The target is a PAS domain-containing protein from Enterobacter.

Target sequence: MQSPTTQHAVFVEDKNNELLSNLVSVISSVMDAMEKAIPKNIEVVLHDLTHPDTSFIKIINGEITARKRGDSLLKAPDNNDGFAGMLLKDRDRLTPFILSGYNCVIKSGEVVKSGSSTFYNDNGEPIAAFAINVLV

Starting minibinder sequence: GFKEIFEEYKEIASEEMTEIGREYFDRMENSDDTDEKQDLLIELYREVREKDPENLLEFLYIFLELLIEINRPQ

Predicted structure:
């Protein structure tokens, strides 16, 4: 008798929700402090990767890349193998985050220097990301 | 391309979601409108979320591959 899909899925989502909620709370507080001090050429983003259709849950200076809270991951800042490509290369990692640096070409043709950290749950599944884009 | 990504999608999808996904992948490949392709991907994600939720996190990697493919210069 094996039909535990509904209960197993609920348990996994509850665990992901708790860890994600904690990450969001801490990172959002840090971003609130950053917003008062960083120059206008620095965009900072917090992604919820468990909802890629609305992954932009917090953003500072989003006008650099024409992005806002509620946008999907499809609105990445370039044409667009930067962050997505790095996450795909690292899909088998079980570390709590990945810190990386890369260049992105945004839709205006301008270049940003980018960095990000990806956060994973205990199953090695990515649940959140923090990103910085610096307009050069 | 879309065909190669669909083969990866089939490896994780249920039989029902394979047939649903085939239709979305065909529509994305045949569209010449980036916004339409993006809307189709969002719709596919929501189908996976509704009908095959235990595979959502593996689907993230398919989503990322499709994101790159949709934004590839033509």
């Amino acid at each position: 008798m094996q039909s535990p899909t509904t209960q197993h899925a609920v348990f996994v989502e509850d665990k992901n929700n708790e860890l994600l909620s904690n990450l969001v709370s801490v990172i959002s507080s840090v971003m609130d402090a950053m917003e008062k001090a960083i120059p206008k050429n620095i965009e900072v983003v917090l992604h919820d990767l468990t909802h890629p259709d609305t992954s932009f849950i917090k953003i500072i200076n989003g006008e650099i890349t024409a992005r806002k809270r509620g946008d999907s991951l499809l609105k990445a800042p370039d044409n667009n193998d930067g962050f997505a490509g790095m996450l795909l290369k690292d899909r088998d990692r079980l570390t709590p985050f990945i810190l990386s640096g890369y260049n992105c070409v945004i839709k205006s043709g301008e270049v940003v220097k980018s960095g990000s950290s990806t956060f994973y749950n205990d199953n090695g599944e990515p649940i959140a990301a923090f990103a910085i884009n610096v307009l050069v | 391309g879309f065909k190669e990504i669909f083969e990866e999608y089939k490896e994780i999808a249920s039989e029902e979601m394979t047939e649903i996904g085939r239709e979305y992948f065909d529509r994305m490949e045949n569209s010449d409108d980036t916004d339409e392709k993006q809307d189709l991907l969002i719709e596919l994600y929501r189908e996976v979320r509704e009908k095959d939720p235990e595979n959502l996190l593996e689907f993230l990697y398919i989503f990322l591959e499709l994101l790159i493919e949709i934004n590839r210069p033509q």

All structures and changes in binding described here come from computation, and none has been checked by experiment.

## Variant 1: Y61V

Problem: The starting design is the first baseline. What happens when Y61V puts a small, branched side chain in the binder's helix 4?

Solution: Predicted binding is weaker. Y61 lies against target L88, R91 and P126 and hydrogen-bonds to the R91 backbone. With valine, no reliable bound structure emerges, plausibly because it can neither span that surface nor supply the bond.

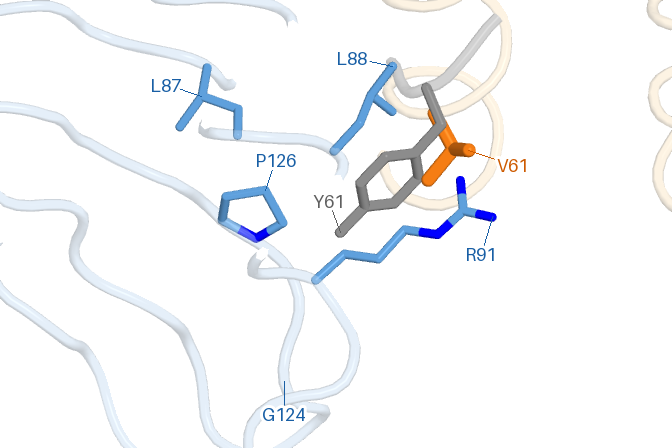
Y61V near target L88, R91 and P126, with the old side chain in gray, the new one in orange and target residues in blue. Each close-up shows one of several predicted models, with close polar atoms joined by dashes; the discussion ignores those that don't recur across predictions.

## Variant 2: R49Y

Problem: How does the binder respond to R49Y, an aromatic ring replacing a positive charge in helix 3?

Solution: The calculation disfavors it. R49 only grazes target H51, yet the variant cannot be placed on the target with confidence. So small a contact does not explain the result.

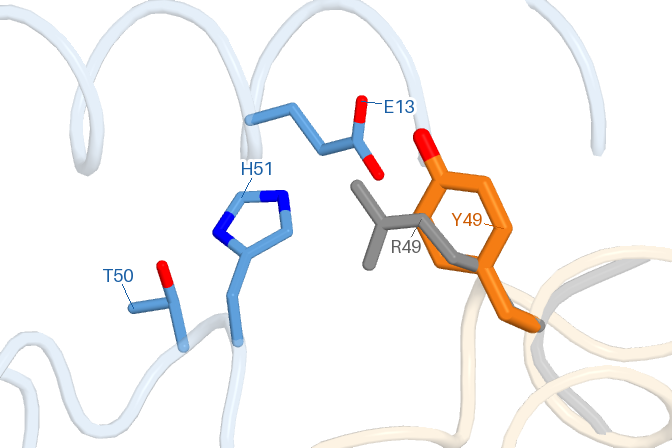
R49Y laid onto the earlier design's pose, near target E13, T50 and H51.

## Variant 3: Y61L and I68F

Problem: In helix 4, Y61L removes a ring and I68F adds one. How does the pair fare?

Solution: It comes out far behind in the prediction. The baseline has Y61 on target L88, R91 and P126 and I68 on target D81 and A84, while the variant has no dependable binding arrangement. Losing tyrosine may hurt, as with Y61V, but neither mutation is tested alone.

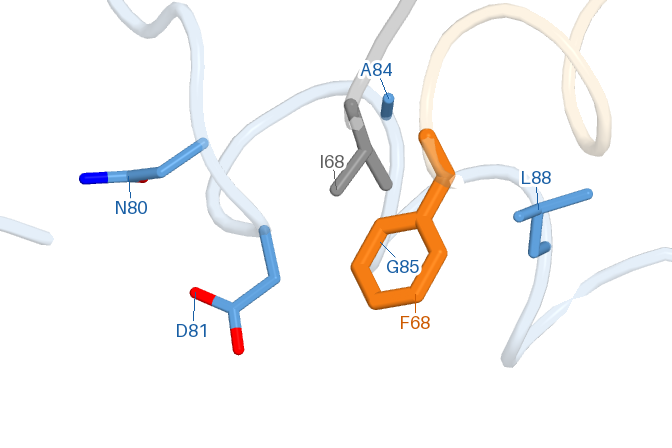
I68F near target D81, A84 and L88.

## Variant 4: L41V and R72K

Problem: L41V shortens a side chain in helix 3, and R72K exchanges positive residues in a binder loop. What is the effect?

Solution: The pair is predicted to improve binding and becomes the baseline. L41 rests on target L74, which V41 hardly reaches, and neither residue at binder position 72 keeps a steady contact.

Elsewhere, binder D35 gains a salt bridge and a backbone hydrogen bond to target K75, and binder Q38 moves from L74 to K75. Binder I42 and F63 lose contact with target D53 and P52, respectively. A shift toward K75 may account for the gain, though neither mutation can be credited separately.

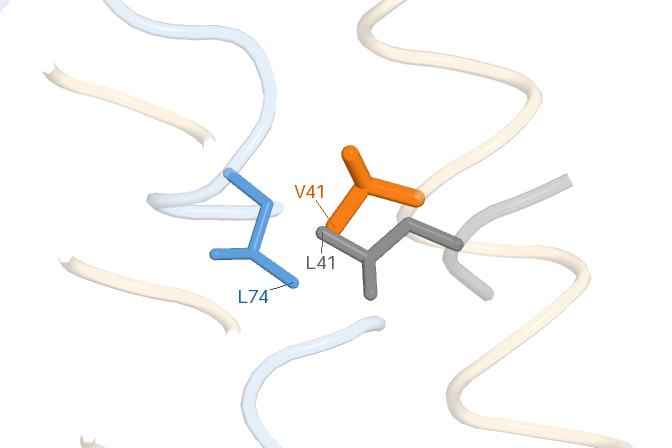
L41V beside target L74.

## Variant 5: I42L

Problem: I42L moves the branch point of a hydrophobic side chain in helix 3. Does that matter?

Solution: It does, and predicted binding is weaker. L42 keeps isoleucine's contacts with target L74 and K75 and adds D53 and S72. However, binder D35 loses both bonds to K75, and binder R46 stops packing on D53. The extra contacts seem to come at the expense of more useful ones.

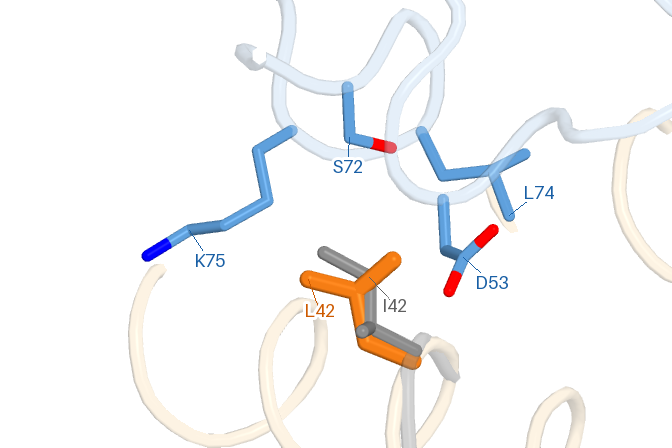
I42L among target D53, S72, L74 and K75.

## Variant 6: D39Y and I42L

Problem: What if I42L is combined with D39Y, also in helix 3?

Solution: The calculation strongly disfavors the pair. In the baseline, D39 forms a salt bridge with target K75, and I42 sits against L74 and K75. The variant's placement is uncertain. Since I42L alone does less harm, a bulky, uncharged tyrosine beside K75 probably adds to the penalty.

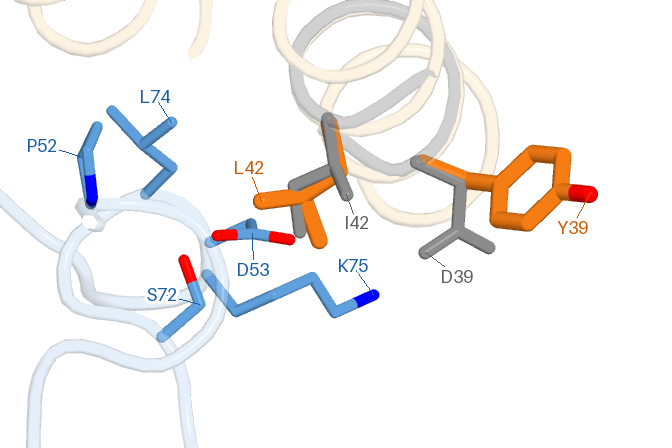
I42L and D39Y laid onto the earlier design's pose, near target D53, L74 and K75.

## Variant 7: E58K

Problem: What follows when E58K reverses a charge in helix 4?

Solution: The variant comes out ahead in the prediction, and K58 joins V41 and K72 in the baseline. E58 has no lasting target contact, whereas K58 brushes target E125. Binder I42 also regains contact with target D53. A positive charge near the acidic E125 may help, although no salt bridge appears.

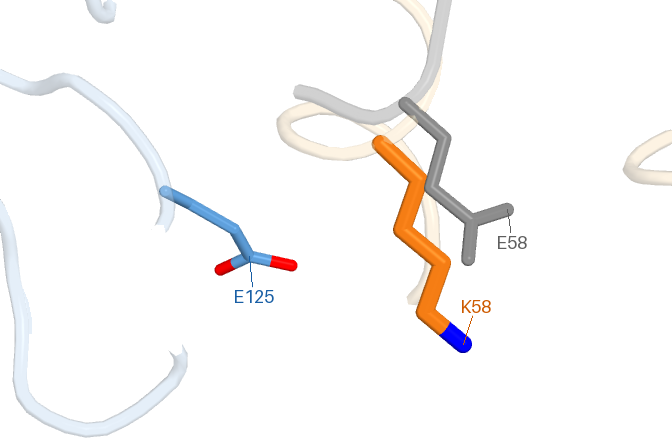
E58K beside target E125.

## Variant 8: L60F and N71L

Problem: L60F enlarges one helix 4 residue, and N71L makes another nonpolar. How does this compare with the baseline?

Solution: The pair is predicted to impair binding. F60 keeps target P52 and P126 but trades L49 for L87. N71 touches target P77 and hydrogen-bonds to the backbone of A76 and D78, while L71 only packs on N79.

Binder D35 and Y45 also lose hydrogen bonds to target K75 and T50, respectively. The missing bonds are a likely cause, but each mutation's share is unknown.

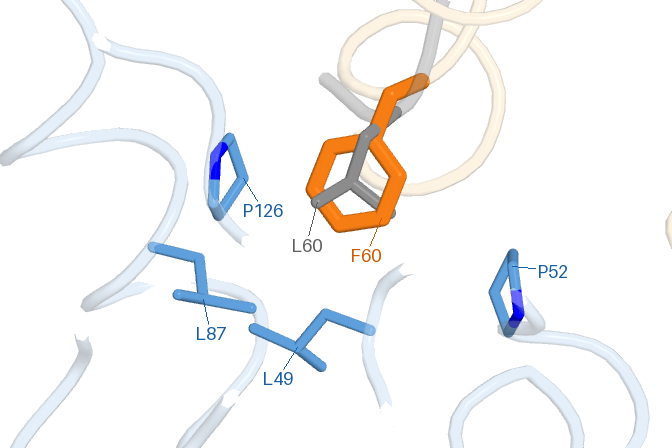
L60F among target L49, P52, L87 and P126.

## Variant 9: Y45F

Problem: What does Y45F, which removes a single hydroxyl from helix 3, do to the design?

Solution: It comes out behind in the prediction. The ring still rests on target P52 and D53, but the hydrogen bond to the target's T50 backbone disappears. Binder F63 also leaves target L74, and binder N71 loses its bond to target D78. The hydroxyl appears to anchor the binder in a way the ring alone cannot.

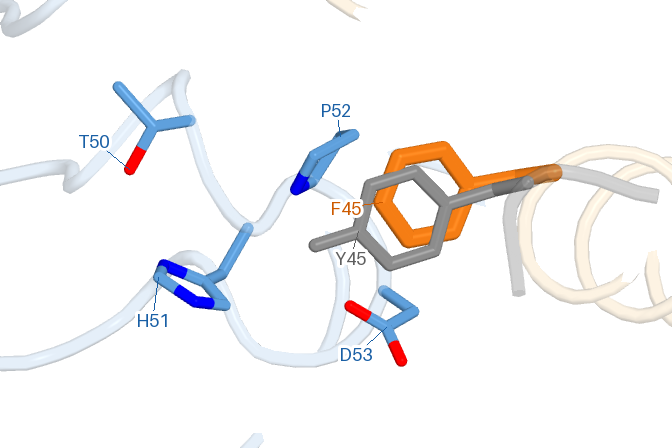
Y45F near target T50, P52 and D53.

## Variant 10: E65D and I68W

Problem: E65D shortens an acidic residue in helix 4, while I68W introduces a large ring. What results?

Solution: Predicted binding is much weaker. D65 retains the salt bridge to target R91 but loses glutamate's packing on L88. I68 contacts target N79, N80 and A84, whereas W68 contacts N80 and L88.

Binder Y61 gains target L87, but binder L67 and N71 lose their packing and hydrogen bond, respectively, with target D78. Tryptophan may displace this end of the helix, though the two mutations are not separated.

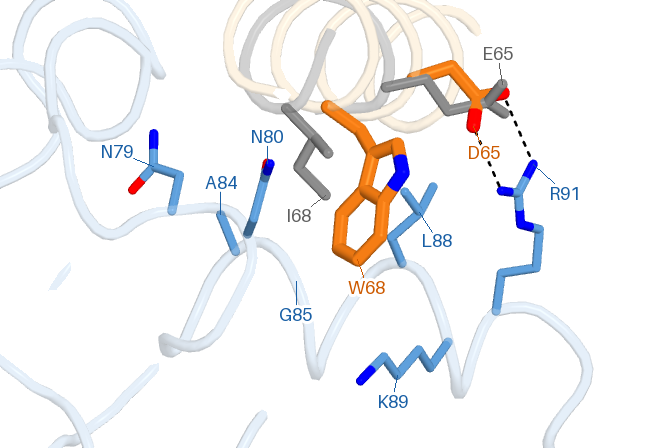
I68W and E65D near target N80, A84, L88 and R91.

## Variant 11: L57I

Problem: Can isoleucine stand in for leucine in helix 4, as in L57I?

Solution: This variant is disfavored by the calculation. L57 touches both target T50 and E125, but I57 touches only E125. Branching closer to the backbone probably leaves it the wrong shape to cover both.

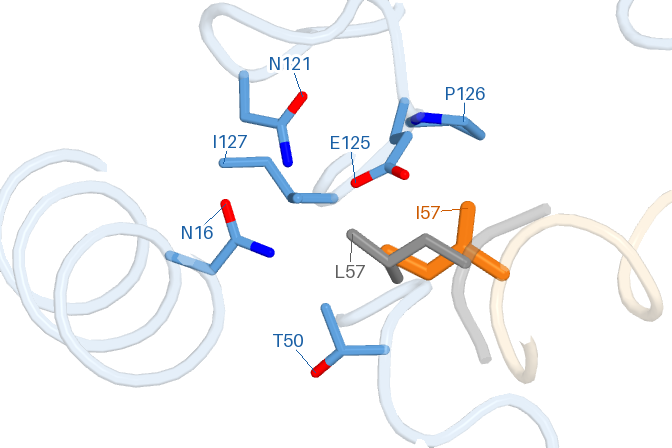
L57I near target T50, E125 and P126.

## Variant 12: V41L and L67Y

Problem: V41L restores the original helix 3 residue, and L67Y adds a ring and hydroxyl to helix 4. Where does this leave the design?

Solution: It falls far behind in the prediction. L41 again packs on target L74. Y67 keeps L74, exchanges target D78 for A76 and A84, and hydrogen-bonds to the backbone of A76 and P77.

Meanwhile, binder D35 loses both bonds to target K75, and binder R46 stops packing on target D53. New bonds apparently need not make up for disruption elsewhere, and either mutation could be responsible.

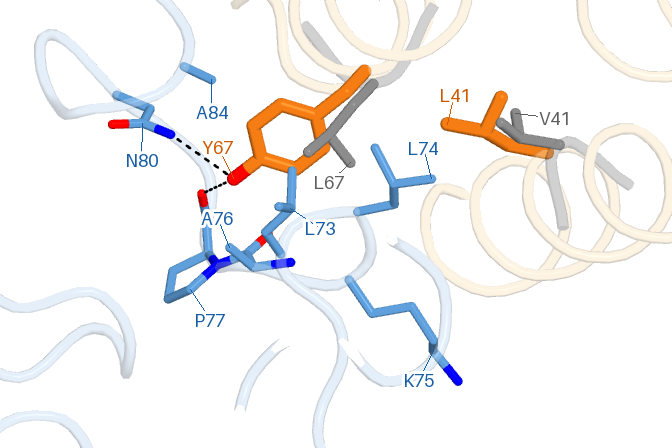
L67Y and V41L near target L74, A76, P77 and A84.

## Variant 13: N71R

Problem: How does the long, charged side chain of N71R fare at the end of helix 4?

Solution: It is predicted to impair binding severely. Arginine still touches target P77, but bonds to that residue's backbone in place of A76 and D78. Binder D35's bonds to target K75 and binder R46's packing on target D53 also go. The short asparagine amide seems better matched to this target loop.

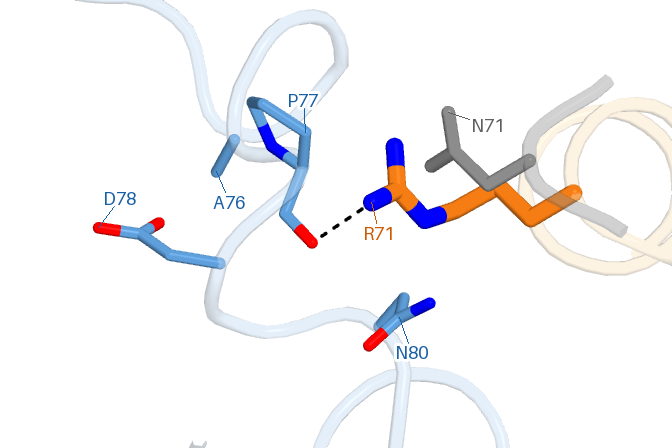
N71R beside target A76, P77, D78 and N80.

## Variant 14: I68V

Problem: What changes when I68V trims one carbon from a helix 4 side chain?

Solution: Predicted binding is about the same, and the baseline keeps I68. Valine retains target N79 but gives up N80 and A84, suggesting that those two contacts contribute little.

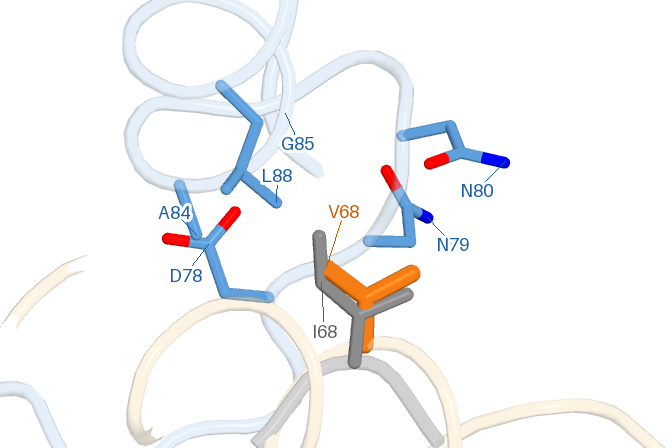
I68V near target N79, N80 and A84.

## Variant 15: D39N

Problem: D39N removes a charge from helix 3 while preserving side-chain size. What does the calculation make of it?

Solution: The variant comes out roughly level, so D39 stays. The salt bridge to target K75 becomes a hydrogen bond. A small polar partner seems sufficient here, perhaps because binder D35 still supplies a negative charge.

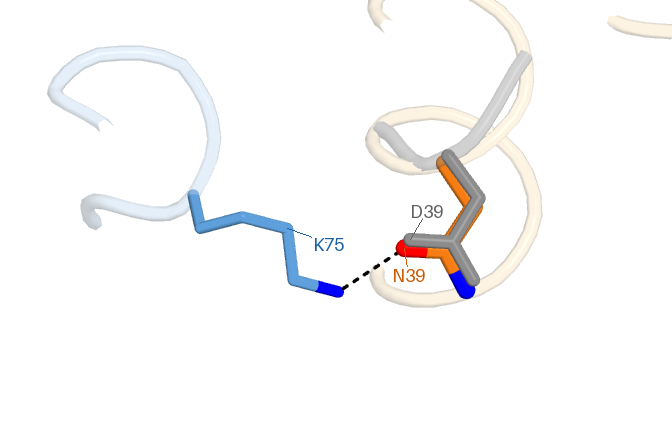
D39N beside target K75.

## Variant 16: L56Q

Problem: What happens when L56Q replaces a hydrophobic side chain in helix 4 with an amide?

Solution: The calculation favors it, and it becomes the baseline. L56 makes only glancing contact with target T50, whereas Q56 hydrogen-bonds to that residue's backbone. Glutamine probably helps by satisfying a polar group that leucine cannot.

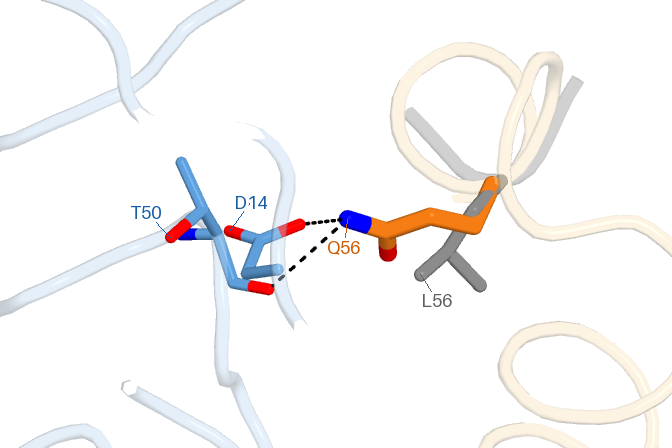
L56Q near target D14 and T50.

## What the target wants

The best design carries L41V, L56Q, E58K and R72K. Its predicted binding is far stronger than that of the starting design, and its interface is modelled with confidence.

Final sequence: GFKEIFEEYKEIASEEMTEIGREYFDRMENSDDTDEKQDLVIELYREVREKDPENQLKFLYIFLELLIEINKPQ

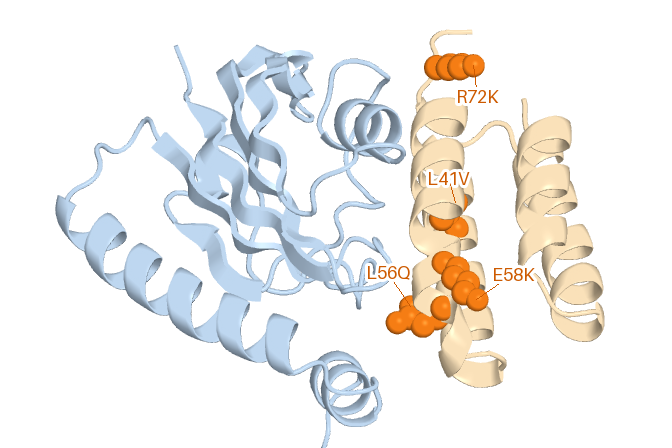
The final complex, with the target in pale blue, the binder in pale orange and side chains that differ from the start as orange spheres.

The predictions favor a closely fitted hydrophobic core on helices 3 and 4. Binder I42, F63 and L67 cover target L74, binder L57 and L60 span target T50, P52, E125 and P126, and binder Y61 and L64 meet target L88. Tyrosine is preferred at binder position 61, isoleucine at 42 and leucine at 57, while 68 accepts either isoleucine or valine.

Around this core, they favor hydrogen bonds to the target's backbone, from binder Y45 and Q56 to T50 and from binder Q38 and N71 to A76. Charges are complementary: binder D35 and D39 pair with target K75, binder R46 and R49 with target D53, and binder E65 with target R91. Asparagine also serves at binder position 39, and lysine is favored over glutamate at 58.

The predictions argue against removing the binder's Y45 hydroxyl, shrinking Y61, lengthening N71 to arginine or putting tyrosine at 49. New aromatic rings at binder positions 39, 60, 67 and 68 also warrant caution, although each is tested only alongside another mutation. Extra local contacts are a poor guide when existing ones, especially those to target K75, are lost in exchange.